Designing a minibinder for a Mycobacterium carbonic anhydrase

A surface made mostly of loops poses a mixed chemical problem. At this site on a Mycobacterium carbonic anhydrase, prolines and other nonpolar side chains lie among charged residues and exposed backbone groups. A binder has to fit that uneven surface while compensating any polar groups it takes away from water.

Target sequence: MHKAEFLNRVVGRRRMLALAGLGVAATAVPRAAAAPDIPPASYDAMLLMCIDPRFVHPTNEYMLGRGLVNRYSQFALAGAAAGAVSQHWEAWHNTFWDNLAASIELHSINGVVVVNHRDCGAVQIAYGPDAISTPERETATHERILGTFREEALRRHPGIDVETWLMALDGSVEQIGPRSL

The starting binder has 93 residues and meets the target with two helices.

Starting sequence: HHHHEQELKDRKKFLKGLKFLQKKFKQLQDRLKALKKFLKKHKGDISDDQKDEAKAQIDNAKRQMRKVKKQTKDFIKDYKEKMKEYKRKHHHQ

Structure prediction before any mutation:
């Protein structure tokens, strides 16, 4: 590790407020009151996404664009739906499904939003390189994975809303299977 | 025999899902009511940003209610079609 890299990790980044024309860096912006704390909160969904670092920000931006900020909990699992249903990742299944059940009980959610993504290493590991070797094969692989996820979610929680999406590297999303309500 | 047994399982599953959807719809109604009550109670003493946020939450609750209403319709429709399938299959045997 170079000395400059170490210092950046330890000290952190400081904003040059004088150069940005903001004046004194310590000036507090008046705090706006938060939105009302409404009677025992109910929330909208659990998000299931992959652990792939390229998709953390884009997936959260997608949820922002749908107006779901502060309305969802997040579960990151390698391969997203693949981690919850594939034979290769069987050891993880109960952990995910138990967390979904807990969120339904604790947060009164009525849906799960699953965002699988293209060029997924965990999908390649679980289903082989041929499964994602072309855009068409990759889409078909995710269709099978997300279809299996939907069936299992509805088996466990009849009436839950299941959204299933495939995100491209540029952050654009494609709906897979039945349209979201 | 097996048809009757499966039919009973499907009915239990249907009633569980219907109860879940009805509960969620009531929770959304109560949330919408609470948000409207908040705006009425605090008019004149909250910022424009707070008003906009509360209105956004009202819009979200309304969207979720429409979604749950459609989910319920589709859930009932699917169950009815499954029950027609059982009757059709049983009639031909």
């Amino acid at each position: 590790m170079h000395k400059a890299e170490f210092l950046n990790r330890v000290v952190g980044r400081r904003r040059m407020l004088a150069l940005a024309g903001l004046g004194v860096a310590a000036t507090a912006v008046p705090r706006a009151a938060a939105a009302p704390d409404i009677p025992p909160a109910s929330y909208d969904a659990m998000l299931l996404m992959c652990i792939d670092p390229r998709f953390v920000h884009p997936t959260n931006e997608y949820m922002l664009g749908r107006g779901l900020v502060n309305r969802y909990s997040q579960f990151a699992l390698a391969g997203a739906a693949a981690g919850a249903v594939s034979q290769h990742w069987e050891a993880w299944h109960n952990t995910f499904w138990d967390n979904l059940a807990a969120s339904i009980e604790l947060h009164s959610i009525n849906g799960v939003v699953v965002v699988n993504h293209r060029d997924c290493g965990a999908v390649q590991i679980a289903y082989g390189p041929d499964a994602i070797s072309t855009p068409e094969r990759e889409t078909a692989t995710h269709e099978r994975i997300l279809g299996t996820f939907r069936e299992e979610a509805l088996r466990r929680h009849p009436g839950i809303d299941v959204e299933t999406w495939l995100m491209a590297l540029d952050g654009s999303v494609e709906q897979i299977g039945p349209r979201s309500l | 025999h097996h048809h009757h047994e499966q039919e009973l399982k499907d009915r239990k599953k249907f009633l569980k899902g219907l109860k879940f959807l009805q509960k969620k719809f009531k929770q959304l109604q109560d949330r919408l009511k609470a948000l409207k009550k908040f705006l009425k109670k605090h008019k004149g003493d909250i910022s424009d940003d707070q008003k906009d946020e509360a209105k956004a939450q009202i819009d979200n609750a309304k969207r979720q209610m429409r979604k749950v209403k459609k989910q319920t319709k589709d859930f009932i429709k699917d169950y009815k079609e499954k029950m027609k399938e059982y009757k059709r299959k049983h009639h031909h045997q």

Every structure and outcome here reflects a computed picture of the interface, and none is a laboratory measurement. Each step makes its replacements in the running best and is compared with it.

Step 1. What happens with N60->K and K70->N, both in binder helix 2?

Result: The variant underperforms badly in silico and is dropped. In the starting binder, N60 hydrogen-bonds to target D44 and K70 rests against target L181. The variant cannot be placed reliably on the target, so its contacts offer no explanation, and neither replacement can be singled out.

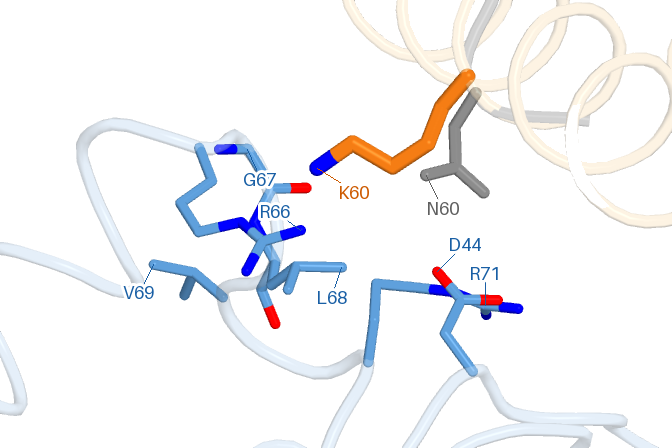
N60->K overlaid on the earlier pose near target D44, L68 and R71, with the old side chain gray, the new one orange and target residues blue. Here and below, any dashes link polar atoms that lie close in one sampled model; the text counts only contacts that most of the models share.

Step 2. How does the binder fare with K24->L in helix 1 and Q71->L in helix 2?

Result: It underperforms by a wide margin, with no dependable binding pose. Binder K24 normally hydrogen-bonds to the backbone of target Y43 and S108, and binder Q71 to that of target G159. Leucine side chains cannot make these bonds, a plausible reason for the loss. The starting design stays.

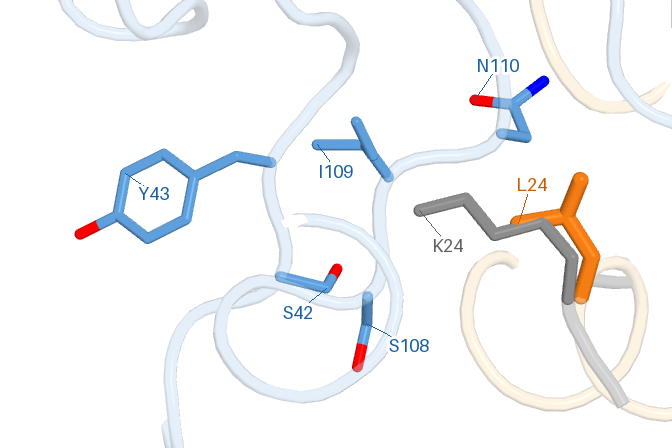
K24->L overlaid on the earlier pose, beside target Y43, S108 and N110.

Step 3. What follows from N60->E and K67->I in helix 2?

Result: The pair strongly underperforms and is discarded. Binder position 60 trades its hydrogen bond to target D44 for contact with target L181. Binder K67 forms salt bridges with target D161 and E163, whereas I67 finds no lasting partner. The binder shifts, losing helix 1 contacts with target P158 and G159. Making this face more negative probably suits the acidic target residues poorly.

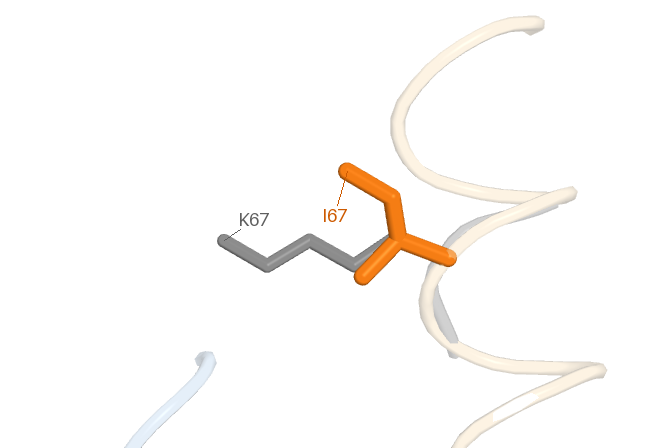
K67->I, with the old binder superimposed on the new pose.

Step 4. What does K24->M do on its own?

Result: This variant also underperforms severely, and its position on the target is uncertain. Methionine is long and flexible like lysine but lacks the charged tip that bonds to the backbone of target Y43 and S108. The binder appears to depend on that tip, and K24 stays.

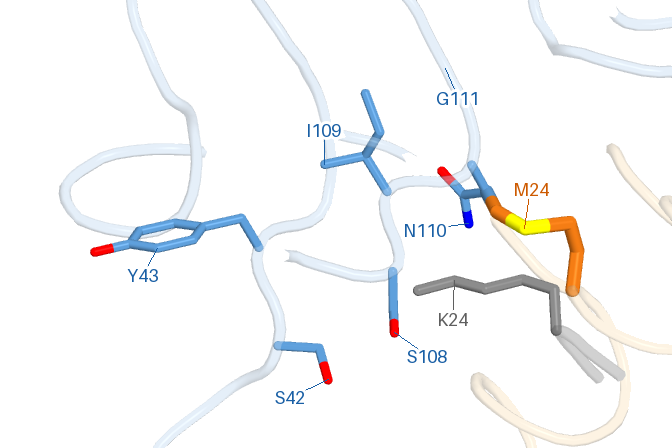
K24->M beside target S42, Y43, S108 and N110.

Step 5. How do F20->I and L35->F in helix 1 compare with the running best?

Result: They underperform it heavily in silico and are set aside. Beforehand, binder F20 lies against target N110 and G159, and binder L35 against target I38. Branched isoleucine may cover that surface less well than a flat ring, but without a trustworthy new pose the two effects cannot be separated.

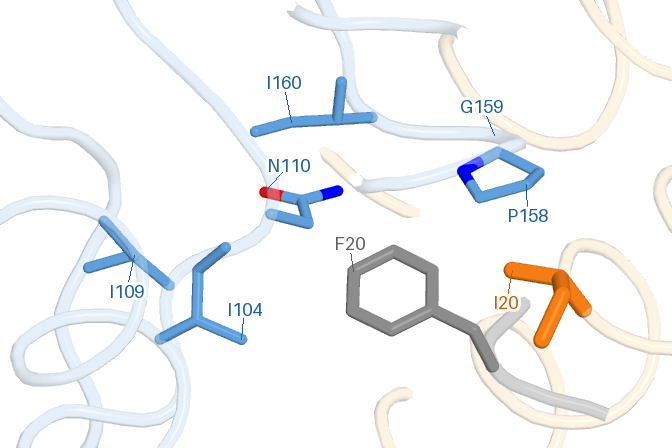
F20->I near target N110, P158, G159 and I160.

Step 6. What comes of pairing K13->I with L35->F in helix 1?

Result: The pair outperforms the starting design and becomes the running best. Binder I13 keeps lysine's contact with target P158. Where binder L35 touches target I38, F35 reaches target P39 and P40, and aromatic rings generally sit well against proline. In helix 2, Q64 gains a hydrogen bond to target S42, while the links from N60 to target D44 and from K67 to target E163 go. Neither replacement earns sole credit, though F20->I now looks the likelier culprit in step 5.

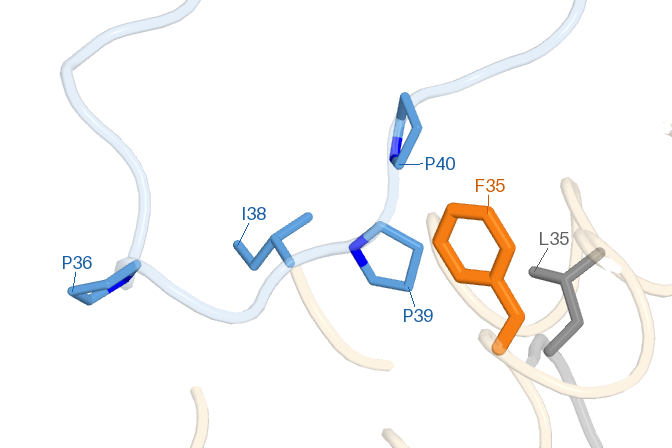
L35->F beside target P36, I38, P39 and P40.

Step 7. What is the effect of the charge reversal R31->E in helix 1?

Result: It outperforms the running best in silico and is carried forward. Binder R31 hydrogen-bonds to the backbone of target P40 and A41. E31 instead nestles against target A41 and S42, bonding to both the backbone and side chain of the serine, whose donors likely suit a carboxylate. Binder K24 and Q27 also gain hydrogen bonds, although binder R63 loses a salt bridge to target D44.

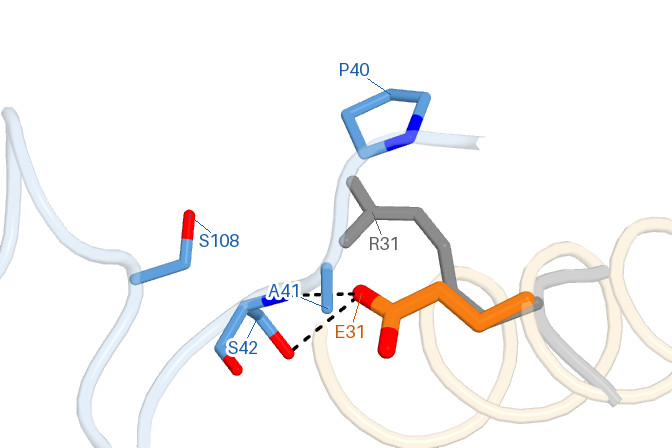
R31->E with target P40, A41, S42 and S108.

Step 8. Where does D78->E in helix 2 leave the design?

Result: It performs about the same, and D78 is retained. Neither side chain touches the target consistently, and the charge is unchanged.

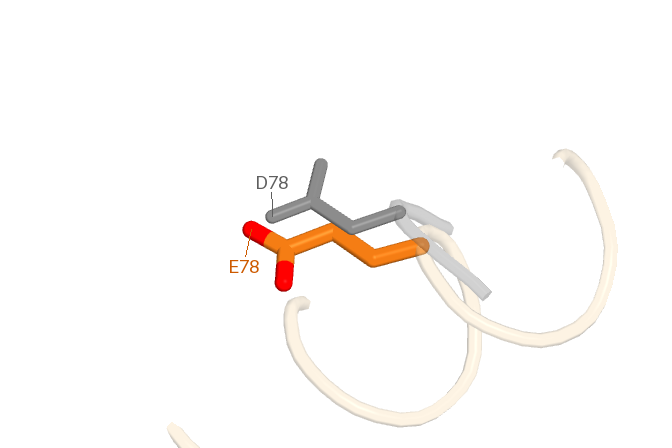
D78->E, with no target residue near enough to show.

Step 9. What happens when F38->Y in helix 1 accompanies K67->L in helix 2?

Result: The design underperforms greatly and is rejected. In the running best, F38 sits against target P36, I38 and P39, and K67 pairs with target D161. Leucine cannot keep that salt bridge, and tyrosine adds a hydroxyl by a nonpolar patch. Either could matter, and no reliable pose emerges to distinguish them.

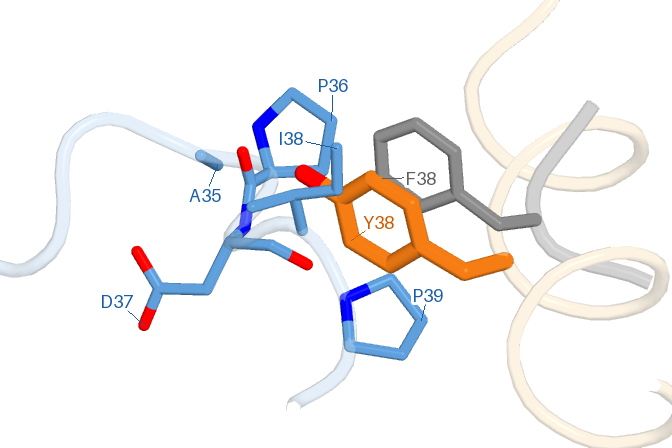
F38->Y overlaid on the earlier pose, near target P36, I38 and P39.

Step 10. How does F38->Y fare alone?

Result: It underperforms, though less severely, so F38 stays. Binder Y38 still touches target P36 and I38 but loses target P39, suggesting that the hydroxyl disturbs the ring's fit. The larger drop in step 9 implies an added cost from K67->L.

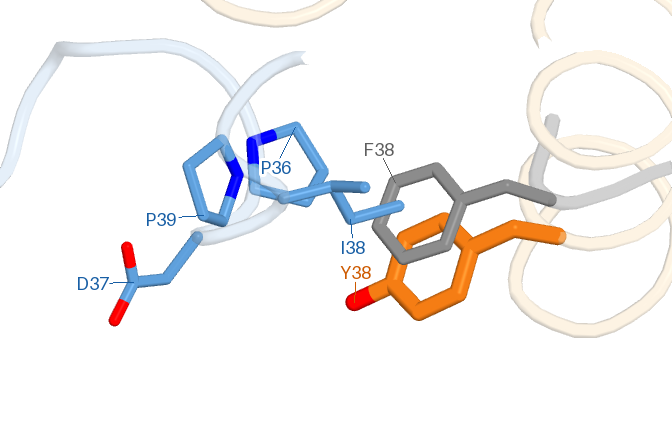
F38->Y beside target P36, D37, I38 and P39.

Step 11. What do D49->A and D74->E in helix 2 bring about?

Result: Together they outperform the running best, and both are kept. Neither position has a persistent target contact before or after. Elsewhere, binder Q64 gains a hydrogen bond to target N110, and binder R63 recovers its salt bridge to target D44 while approaching the like charge of target R71. The benefit may be indirect, but the contacts do not show how it arises.

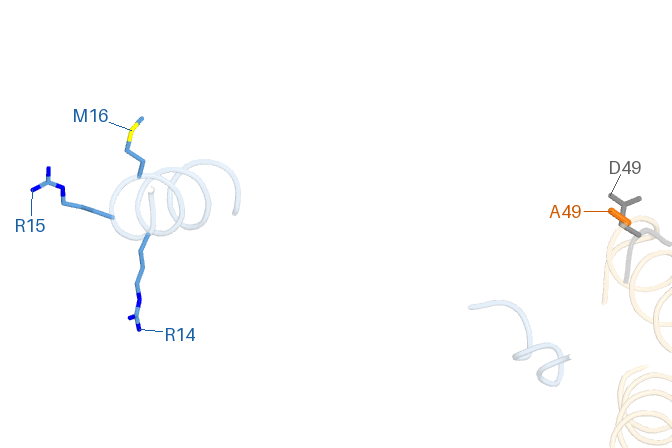
D49->A with target R14, R15 and M16.

Step 12. How does the design respond to L21->K in helix 1?

Result: In silico it underperforms, and L21 remains. Lysine preserves leucine's contact with target G159 and adds a hydrogen bond to its backbone. However, binder Q64 and Q71 each lose a hydrogen bond to target N110, with Q71 gaining one to target D161. The new bonds apparently do not repay the disturbance around target N110.

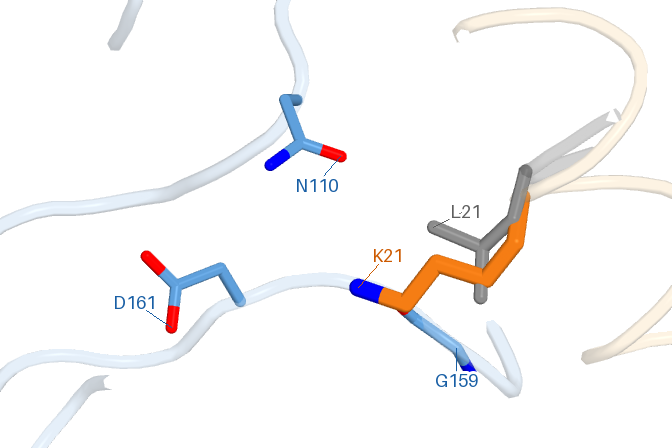
L21->K near target N110, G159 and D161.

Step 13. What is the outcome of F38->Y in helix 1 with Q71->T in helix 2?

Result: The combination underperforms sharply and is dropped. Binder Q71 hydrogen-bonds to target N110 and the backbone of target G159, while T71, perhaps too short to reach them, only contacts target L181. The binder moves, Y38 merely grazes target A33, and F35 leaves target P39, P40 and A41. Since F38->Y alone costs less on an earlier design, Q71->T probably contributes.

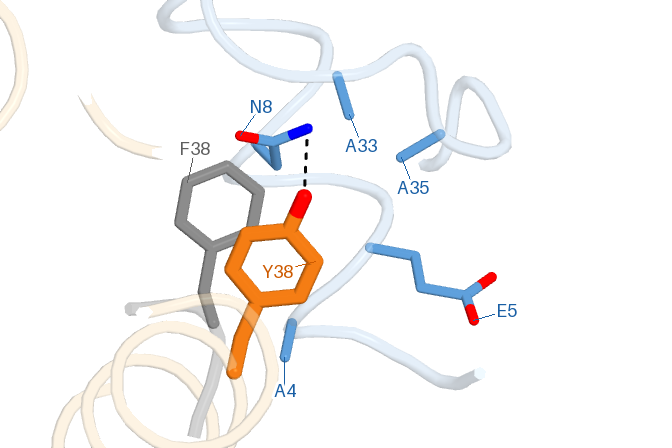
F38->Y near target A33 and A35, with the old binder superimposed on the new pose.

Step 14. What does K24->R do in helix 1?

Result: The variant roughly matches the running best, which keeps K24. Arginine reproduces lysine's hydrogen bonds to target S42 and N110 and to the backbone of target Y43 and S108, although binder Q27 loses its bond to target S108. Set beside the leucine and methionine variants, this suggests that the position needs a positively charged hydrogen-bond donor.

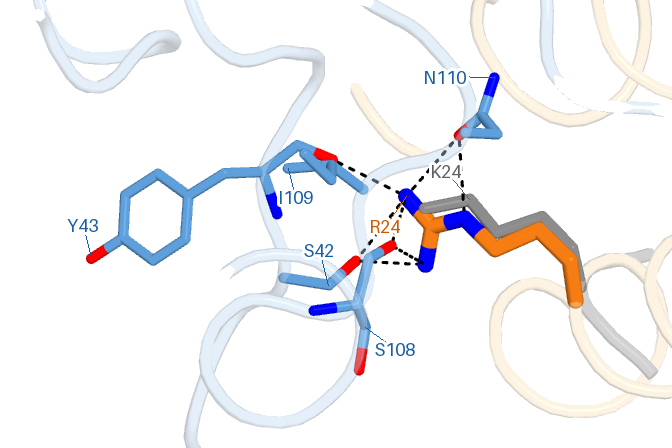
K24->R among target S42, Y43, S108 and N110.

Step 15. How do F38->Y in helix 1 and Q64->R in helix 2 perform together?

Result: They underperform and are not adopted. Binder R64 forms a salt bridge with target D44, but gives up glutamine's hydrogen bond to target N110 and lies against positively charged target R71. Binder Y38 retains only target P36, and binder A34 and F35 lose proline contacts. Because F38->Y already underperforms alone, the effect of arginine is unclear.

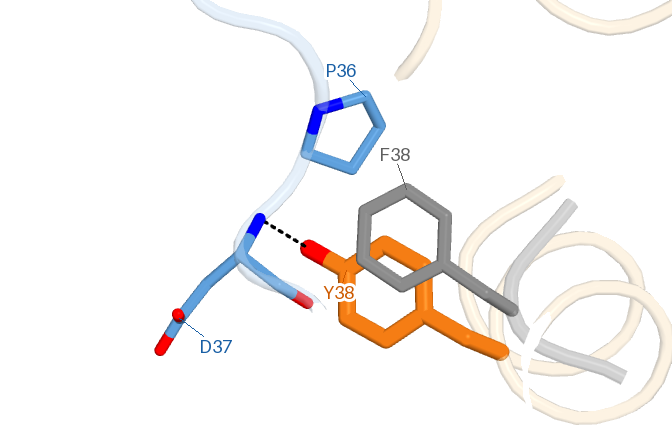
F38->Y by target P36 and D37, with the old binder superimposed on the new pose.

The overall best is the design from step 11, carrying K13->I, R31->E, L35->F, D49->A and D74->E. It far outperforms the start in silico, and its interface is predicted with confidence.

Final sequence: HHHHEQELKDRKIFLKGLKFLQKKFKQLQDELKAFKKFLKKHKGDISDAQKDEAKAQIDNAKRQMRKVKKQTKEFIKDYKEKMKEYKRKHHHQ

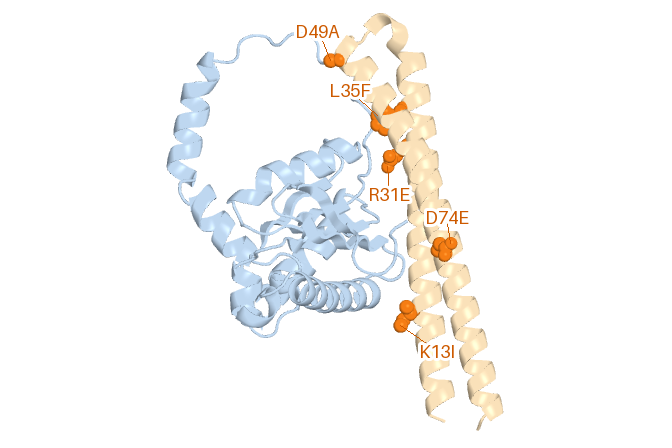
The final complex, with the target pale blue, the binder pale orange and side chains that differ from the start as orange spheres.

For this target, the predictions favor a polar center flanked by two nonpolar patches. At one end, binder F35 and F38 cover the proline-rich target loop from P36 to A41, with phenylalanine preferred over tyrosine at binder position 38. At the other, binder I13, F20, L21 and F75 gather around target P158 and G159.

In the center, the predictions favor lysine or arginine at binder position 24 to bond with the target backbone, and glutamate at 31 to meet target S42. Paired replacements give less direct support for a long polar side chain at binder position 71, reaching target N110 and G159, and a positive one at 67, facing target D161. Binder A49 and E74 help as a pair for reasons that remain unclear.

The changes to avoid are nonpolar side chains at the binder's polar anchors, a hydroxyl on its ring at position 38, and lysine at its position 21. An added hydrogen bond or salt bridge need not improve predicted binding when neighboring contacts are lost along the way.